Designing a minibinder for a GIY-YIG nuclease family protein

Let's begin with a tryptophan. It sits beside a phenylalanine in a loop of our target, a GIY-YIG nuclease family protein from Candidatus Bathyarchaeota archaeon, at a site rich in glycine and arginine.

Here is the target: MMSKGVYTVILELSSGKSIRVGRLGILAFDKGFYGYTGSAMGRGGFSLEGRISRYLRRNIQKPFWHIDYLLLESRLEAVVYAESDRSFEHTVACMLSRDAKPIIGFGSSDCRYGCRSHLHYLGLDPSLAVDAVVSIYRGLNLEPRVICEERFLNRRGLR

And here is our starting binder, 89 residues long: MLEKLERILYKYENGPPDDPESRKEALRVTRKIVDENIPEKYVLPVLMLADESGDEKLAKKARKRYKELMKKYGLKIDEEEFELYAGLR

In silico complex, binder last:
């Protein structure tokens, strides 16, 4: 059985760059850390295991979703995730927008909840980036876990 | 038809949509395009969408089409990824 929940992938851009992000066009990104928040409330590829495995494997041969384009240009720093039988991704994204710059329109096409973005700039310090996300999860009474890509795969039997 | 597919797939980027109408449209669009030679970038998303739909006949067809199209485009098939994305794990 695949787990349900919410996750935030923390990605590093080691320099400023312009990236074509699907239909959003070319976006300019500053150097630093970015958090992409998504839902894993489906099955298979849309489960927590499926979503996280896709990002950890980074075996994206042809990008389609907004996050795919960013993954190809960045380094994975961490994945923060929590199991939940309820959806939290919009709440996390909204809370992040209070203190972190949203990348407008990223991951939020046709969003009914009024979310401006699911991608946020988290600054230049990786520890502060992770801590900011974890703090939000804890404030929502979630049990966040933080993984490096290899350790999550081993613990969940994704190998 | 591809524009409808893209719009639906973007709704799935952050999880299956909550509303039944979007899920019904996803099923309808997927049924229409599963037999077509769709562009390479949609091949994996369509497999995932078909599995999420709950229509087992569509999911089986999408698994077959995935392998056919991946071979056609010269893309590598990782069996563990296929099983995960096809909902077989």
């Amino acid at each position: 059985m695949m787990s349900k929940g919410v996750y935030t992938v923390i990605l590093e851009l080691s320099s400023g760059k312009s990236i074509r992000v699907g239909r959003l066009g070319i976006l300019a990104f500053d150097k630093g850390f970015y958090g992409y928040t998504g839902s894993a409330m489906g099955r298979g590829g849309f489960s927590l295991e499926g979503r996280i495995s896709r990002y950890l494997r980074r075996n994206i041969q042809k990008p389609f979703w907004h996050i795919d384009y960013l993954l190809l240009e960045s380094r994975l720093e961490a994945v923060v995730y929590a199991e939940s039988d309820r959806s939290f991704e919009h709440t996390v994204a909204c809370m992040l927008s209070r203190d972190a710059k949203p990348i407008i329109g990223f991951g939020s096409s046709d969003c009914r909840y009024g979310c401006r973005s699911h991608l946020h700039y988290l600054g230049l310090d990786p520890s502060l980036a992770v801590d900011a996300v974890v703090s939000i999860y804890r404030g929502l009474n979630l049990e966040p876990r933080v993984i490096c890509e290899e350790r999550f795969l081993n613990r969940r039997g994704l190998r | 038809m591809l524009e409808k597919l893209e719009r639906i797939l973007y709704k799935y980027e952050n999880g299956p949509p909550d509303d039944p109408e979007s899920r019904k449209e996803a099923l309808r669009v997927t049924r229409k395009i599963v037999d077509e030679n769709i562009p390479e970038k949609y091949v994996l998303p369509v497999l995932m969408l078909a599995d999420e739909s709950g229509d087992e006949k569509l999911a089986k067809k999408a698994r077959k089409r995935y392998k056919e199209l991946m071979k056609k485009y010269g893309l590598k098939i990782d069996e563990e990824e296929f099983e995960l994305y096809a909902g077989l794990r």

The binder meets the target mainly through helices 1, 3 and 5. Every structure and binding outcome we discuss is computed, and none has been measured. Each step alters the best design so far, which we call the parent.

1. We start with E3D+E6K+M70D. In helix 1, binder E6 forms a salt bridge with target R23 and rests against F64, while E3 has no regular partner. M70, in helix 4, grazes target Q61. Carrying these changes, the binder is predicted to be greatly impaired in binding, so the parent stays. The variant cannot be placed reliably on the target, and we cannot single out a cause.

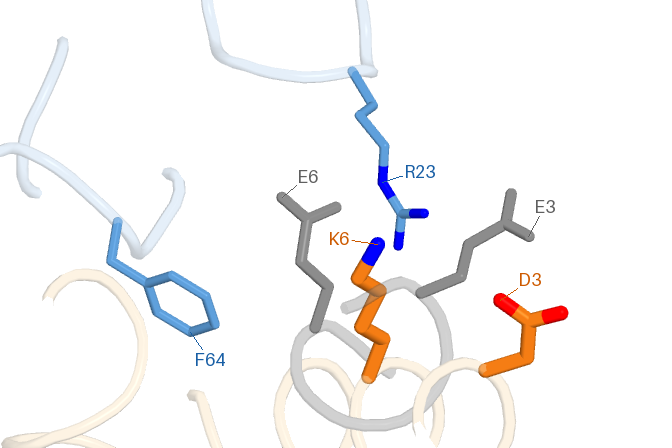
E6K and E3D near target R23 and F64, with old side chains in gray, new ones in orange and target residues in blue. Throughout, dashed lines are the polar contacts of just the one model drawn; only those that persist from model to model count as bonds in the text.

2. Next is E13->L, in helix 1. This glutamate lies against target W65 and H66 and hydrogen-bonds to Y36 and the backbone of H66 and I67, while its own backbone bonds to R51. Computationally, the variant binds very unfavorably compared with the parent, and we discard it. No dependable binding mode emerges, but leucine probably suits this polar spot poorly, filling space without offering side-chain hydrogen bonds.

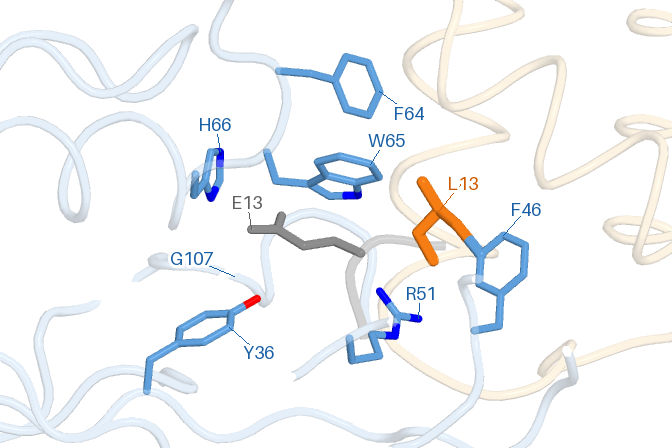
E13->L among target Y36, R51, W65 and H66.

3. Now consider its neighbor, with N14->E. The asparagine hydrogen-bonds to target Y36 and the G107 backbone, and touches H118. For this variant, the predicted strength of binding grows, and it becomes the parent. E14 bonds to both the side chain and backbone of target S109. That hold on the loop may outweigh the contacts lost between binder E13 and target H66, and binder D18 and target Y113.

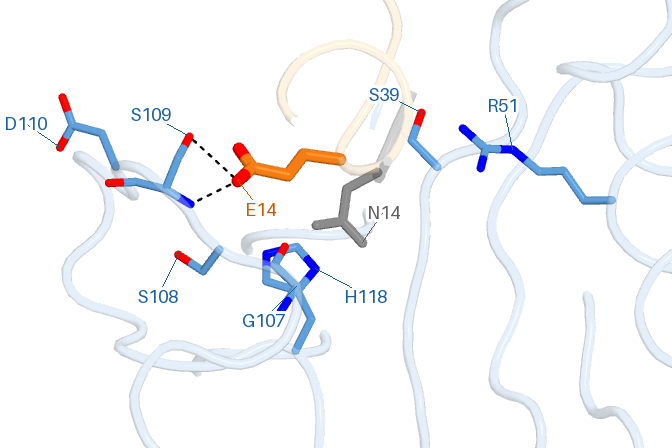
N14->E beside target G107, S108, S109 and H118.

4. E6->D shortens a helix 1 residue that, in this parent, touches only target F64. Modelled affinity is essentially maintained, and we keep the parent. D6 retains the F64 contact and pairs with target R23, so that salt bridge appears to add little.

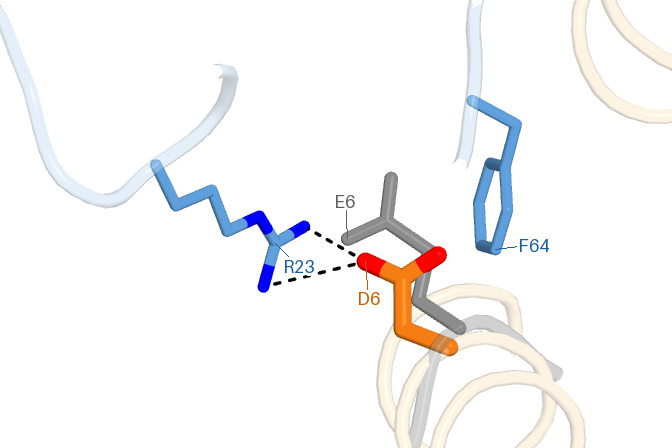
E6->D with target R23 and F64.

5. We move to helix 3 for K41->N, where the lysine leans on target F64. The modelled interface is plausibly more stable after this change, and we carry it forward. N41 now touches target K62, and binder Y85 reaches target G50, though some packing elsewhere is lost. A likely reason is that a short, neutral side chain sits more comfortably beside K62 than another positive charge does.

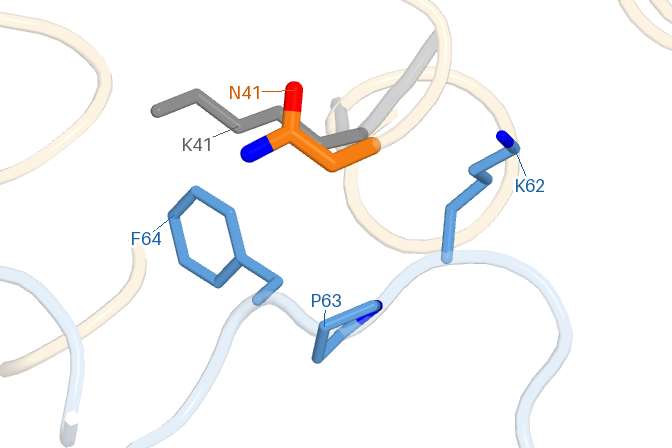
K41->N beside target K62, P63 and F64.

6. E13->G removes a side chain that hydrogen-bonds to target Y36, pairs with R51 and contacts W65. By prediction this variant is one to drop: it binds worse than the parent. Glycine keeps only the backbone hydrogen bond to R51, so the missing side-chain interactions probably account for the cost.

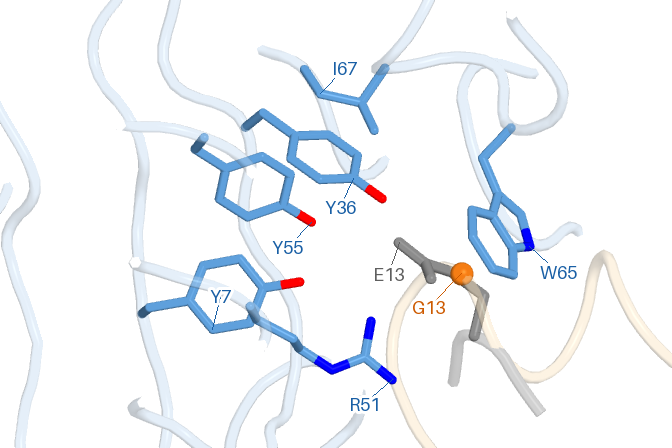
E13->G with target Y36, R51, W65 and I67.

7. Now take E6R+E13G+R31K. Binder E6 currently pairs with target R23, E13 engages Y36, R51 and W65, and R31, in helix 2, makes no lasting contact. Carrying these changes, the binder is improved in predicted binding and becomes our parent. G13 keeps its backbone bond, K31 stays off the interface, and R6 lies against R23 despite their like charges. Meanwhile binder E3 takes over the R23 salt bridge, Y10 bonds to the target F64 backbone, and P16 shifts from target G42 to F46. Since glycine alone hurts, the benefit seems to need one or both companion changes, perhaps through a resettling of helix 1.

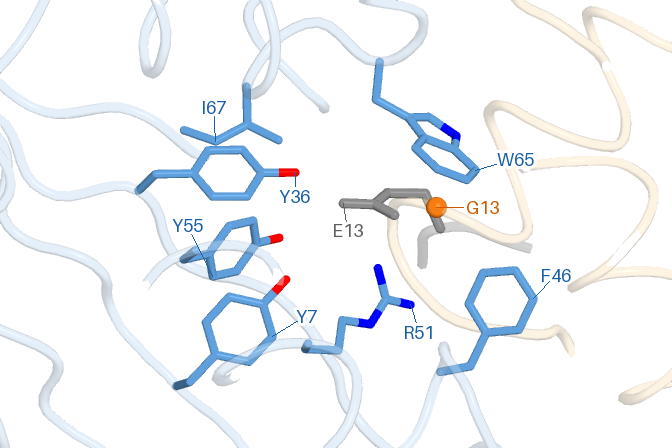
The E13->G change of this step, with target Y36, F46, R51 and W65.

8. In helix 5 we have E81->Q. The glutamate lies along target R57 and N59, hydrogen-bonding to the latter. Computationally, this binder compares unfavorably with the parent, so E81 remains. Glutamine preserves the N59 bond but loses R57, and binder Y85 leaves target R54. The negative charge probably helps hold helix 5 against these arginines.

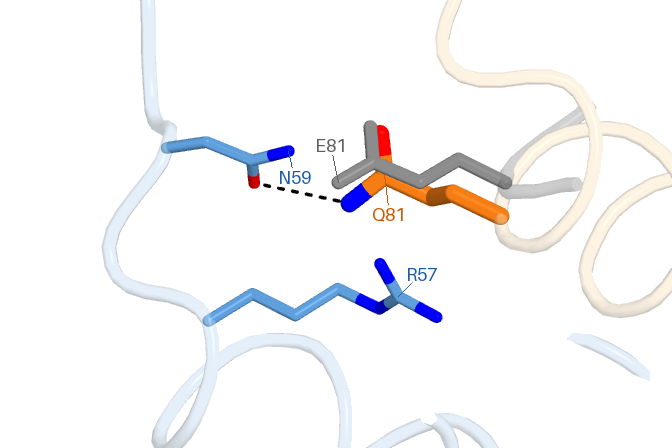
E81->Q with target R57 and N59.

9. L9Y+E40Q+E52L spans helices 1 and 3. Binder L9 rests on target F64, with its backbone bonded to W65. E40 pairs with target K62, and E52 touches G42 and F46 while bonding to the R43 backbone. Predicted affinity decreases sharply, and the parent stands. Y9 touches F46, F64 and W65 but loses the backbone bond, and binder Y10 loses F64 and W65. Q40 trades the salt bridge for a hydrogen bond, while L52 keeps F46 and bonds to R43 through its own backbone. Tyrosine may crowd its neighbor, though any of these changes could contribute.

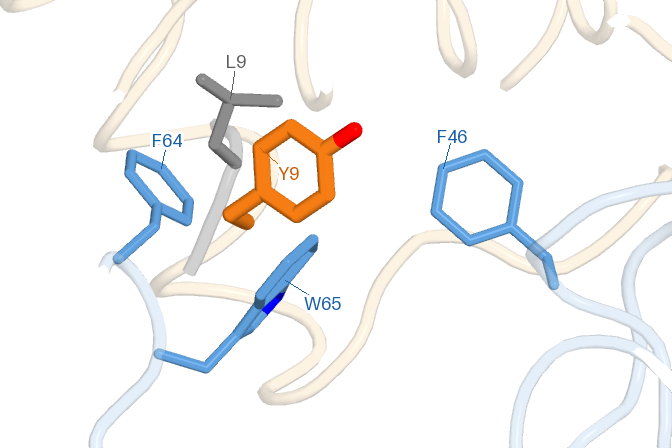
L9->Y among target F46, F64 and W65.

10. Next comes R7M+E52M+L84W. R7, in helix 1, brushes target D110, E52 meets G42, R43 and F46, and L84, in helix 5, sits against M2 and G50. The computed interface is plausibly far less stable, and we leave these changes behind. W84 adds target E49 and a hydrogen bond to S53, but M7 has no consistent partner and M52 keeps only F46. Binder L9 and Y12 also lose their backbone bonds to the target. A local gain may come at the expense of helix 1, though we cannot say which change is responsible.

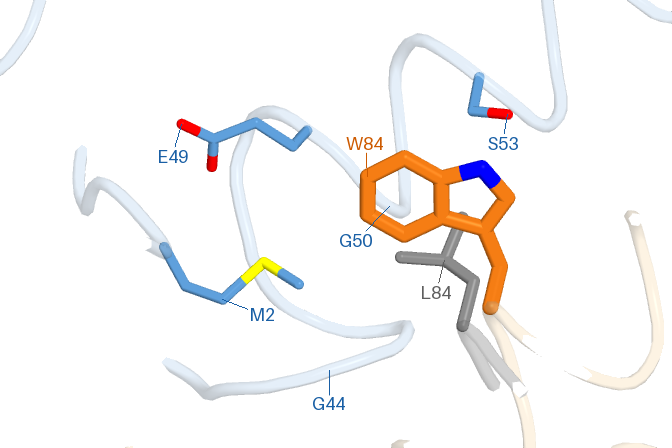
L84->W with target M2, E49, G50 and S53.

11. Consider R6N+Y12F+N41K. Binder R6 touches target R23, Y12 contacts F46 and bonds through its backbone to R51, and N41 lies against K62 and F64. The expected strength of binding shrinks greatly, so the parent stays. F12 keeps the tyrosine's contacts, N6 only skims R23 and F64, and K41 loses K62. The bridge from binder E3 to target R23 also disappears. Step 5 makes lysine a suspect, but its effect is not isolated here.

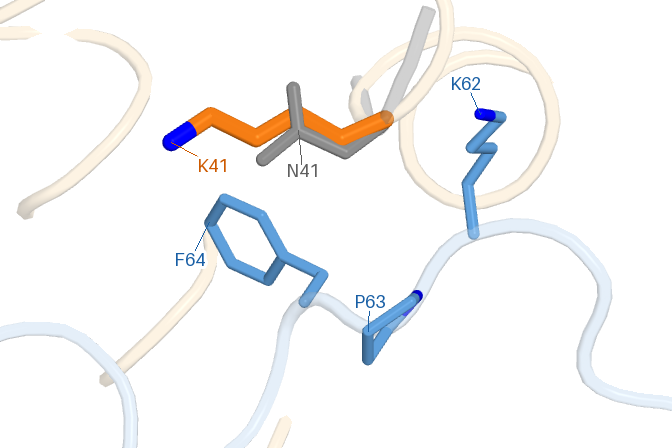
N41->K beside target K62, P63 and F64.

12. L75->E alters a binder loop residue that nestles against target Q61 and K62. The prediction makes this a variant to drop, as it binds worse. Glutamate hardly reaches either partner, and binder E81 loses its R57 contact and N59 hydrogen bond. Leucine's nonpolar packing probably steadies the approach to helix 5.

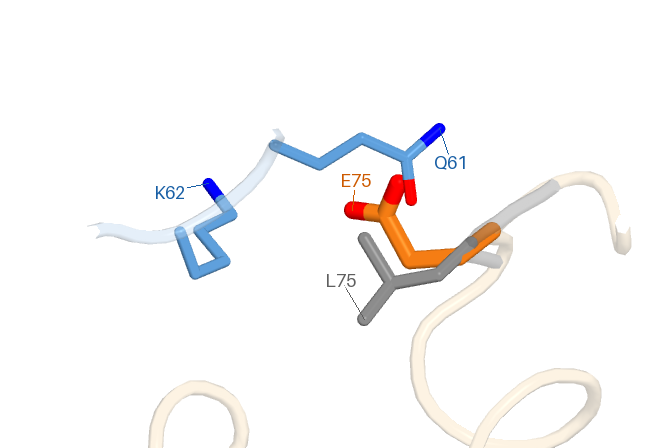
L75->E with target Q61 and K62.

13. We return to helix 1 for E14->T. In this parent, the glutamate rests against target G107 and S108. Carrying threonine, the binder is about unchanged in predicted binding, and E14 stays. T14 touches target Y36, G107 and H118 and bonds to the backbones of S39 and G107. Losses at binder Y10 may offset those gains.

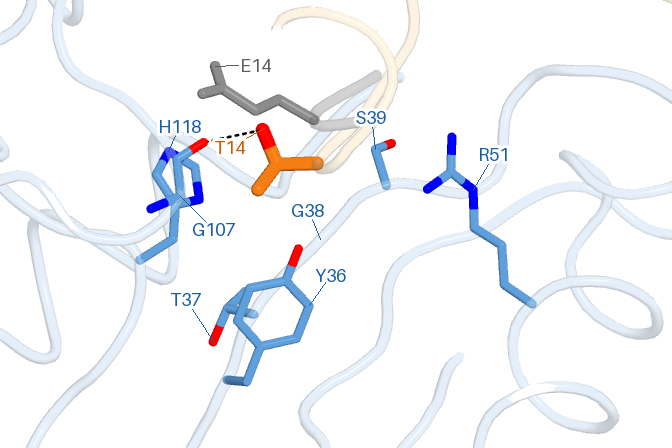
E14->T among target Y36, S39, G107 and H118.

14. L9->E replaces the leucine that contacts target F64 and bonds through its backbone to W65. Computationally, the variant binds very unfavorably compared with the parent, and we set it aside. E9 still touches F64 but pairs with target R23. Its W65 bond disappears, binder E3 loses R23, and Y10 loses F64. The new charge may pull helix 1 into a poorer position.

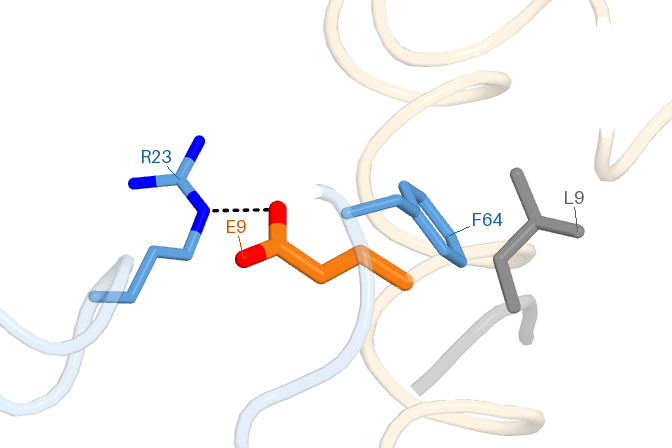
L9->E near target R23 and F64, with the old binder laid onto the new pose.

15. N41->Y puts a ring where the helix 3 asparagine meets target K62 and F64. Predicted binding strength shrinks a great deal, and we retain asparagine. Like lysine, tyrosine touches F64 and misses K62. This suggests that a compact residue fits best, although the contacts do not explain so large a loss.

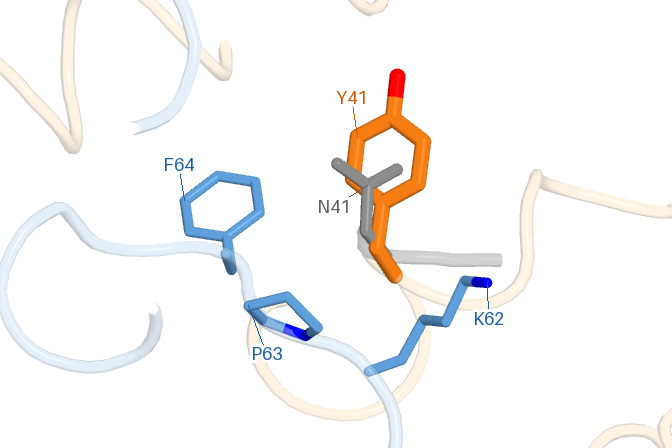
N41->Y beside target K62, P63 and F64.

16. E14->N restores the starting residue where glutamate touches target G107 and S108. Modelled affinity decreases, so the parent stays. N14 bonds to target S39 and S108 and touches E89, but binder E81 and Y85 lose contacts across the interface. The link to those distant losses is unclear, yet the direction agrees with step 3.

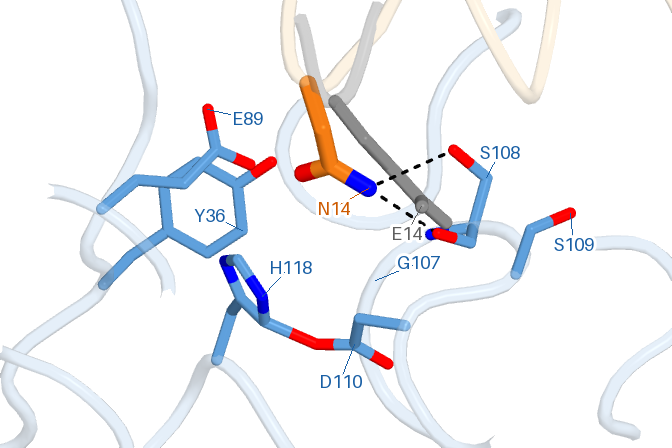
E14->N with target E89, G107, S108 and S109.

Our best design is therefore the one from step 7. It carries E6R+E13G+N14E+R31K+K41N, has a confidently modelled interface, and is predicted to bind far better than the start.

Here is its sequence: MLEKLRRILYKYGEGPPDDPESRKEALRVTKKIVDENIPENYVLPVLMLADESGDEKLAKKARKRYKELMKKYGLKIDEEEFELYAGLR

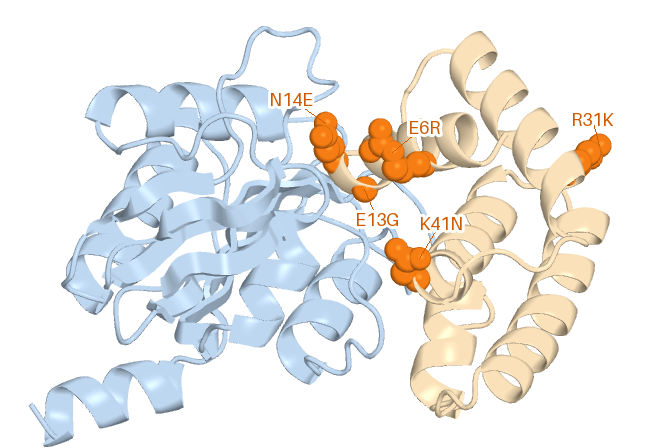
The whole final complex, with the target in pale blue, the binder in pale orange and side chains that differ from the start as orange spheres.

So what does this target want? The predictions favor nonpolar and aromatic cover for target F46, F64 and W65, supplied by binder L9, Y10, Y12, Y42, P45 and M48, with helix 1 secured by backbone hydrogen bonds. Around that center, acidic binder residues meet the target's positive charges: E3 at R23, E40 at K62, D51 and E52 at R43, and D78, E80 and E81 at R57. Many of these roles rest on modelled contacts alone.

Where single changes test the binder, the predictions favor leucine at 9 and 75, a compact asparagine at 41, a negative charge at 81, and glutamate or threonine at 14. Glycine at 13 is favored only alongside E6R+R31K. They argue against leucine at 13, lysine or tyrosine at 41, and glutamate at 9 or 75. They also suggest avoiding any new contact that costs helix 1 its hold on the target's F64 and W65 loop.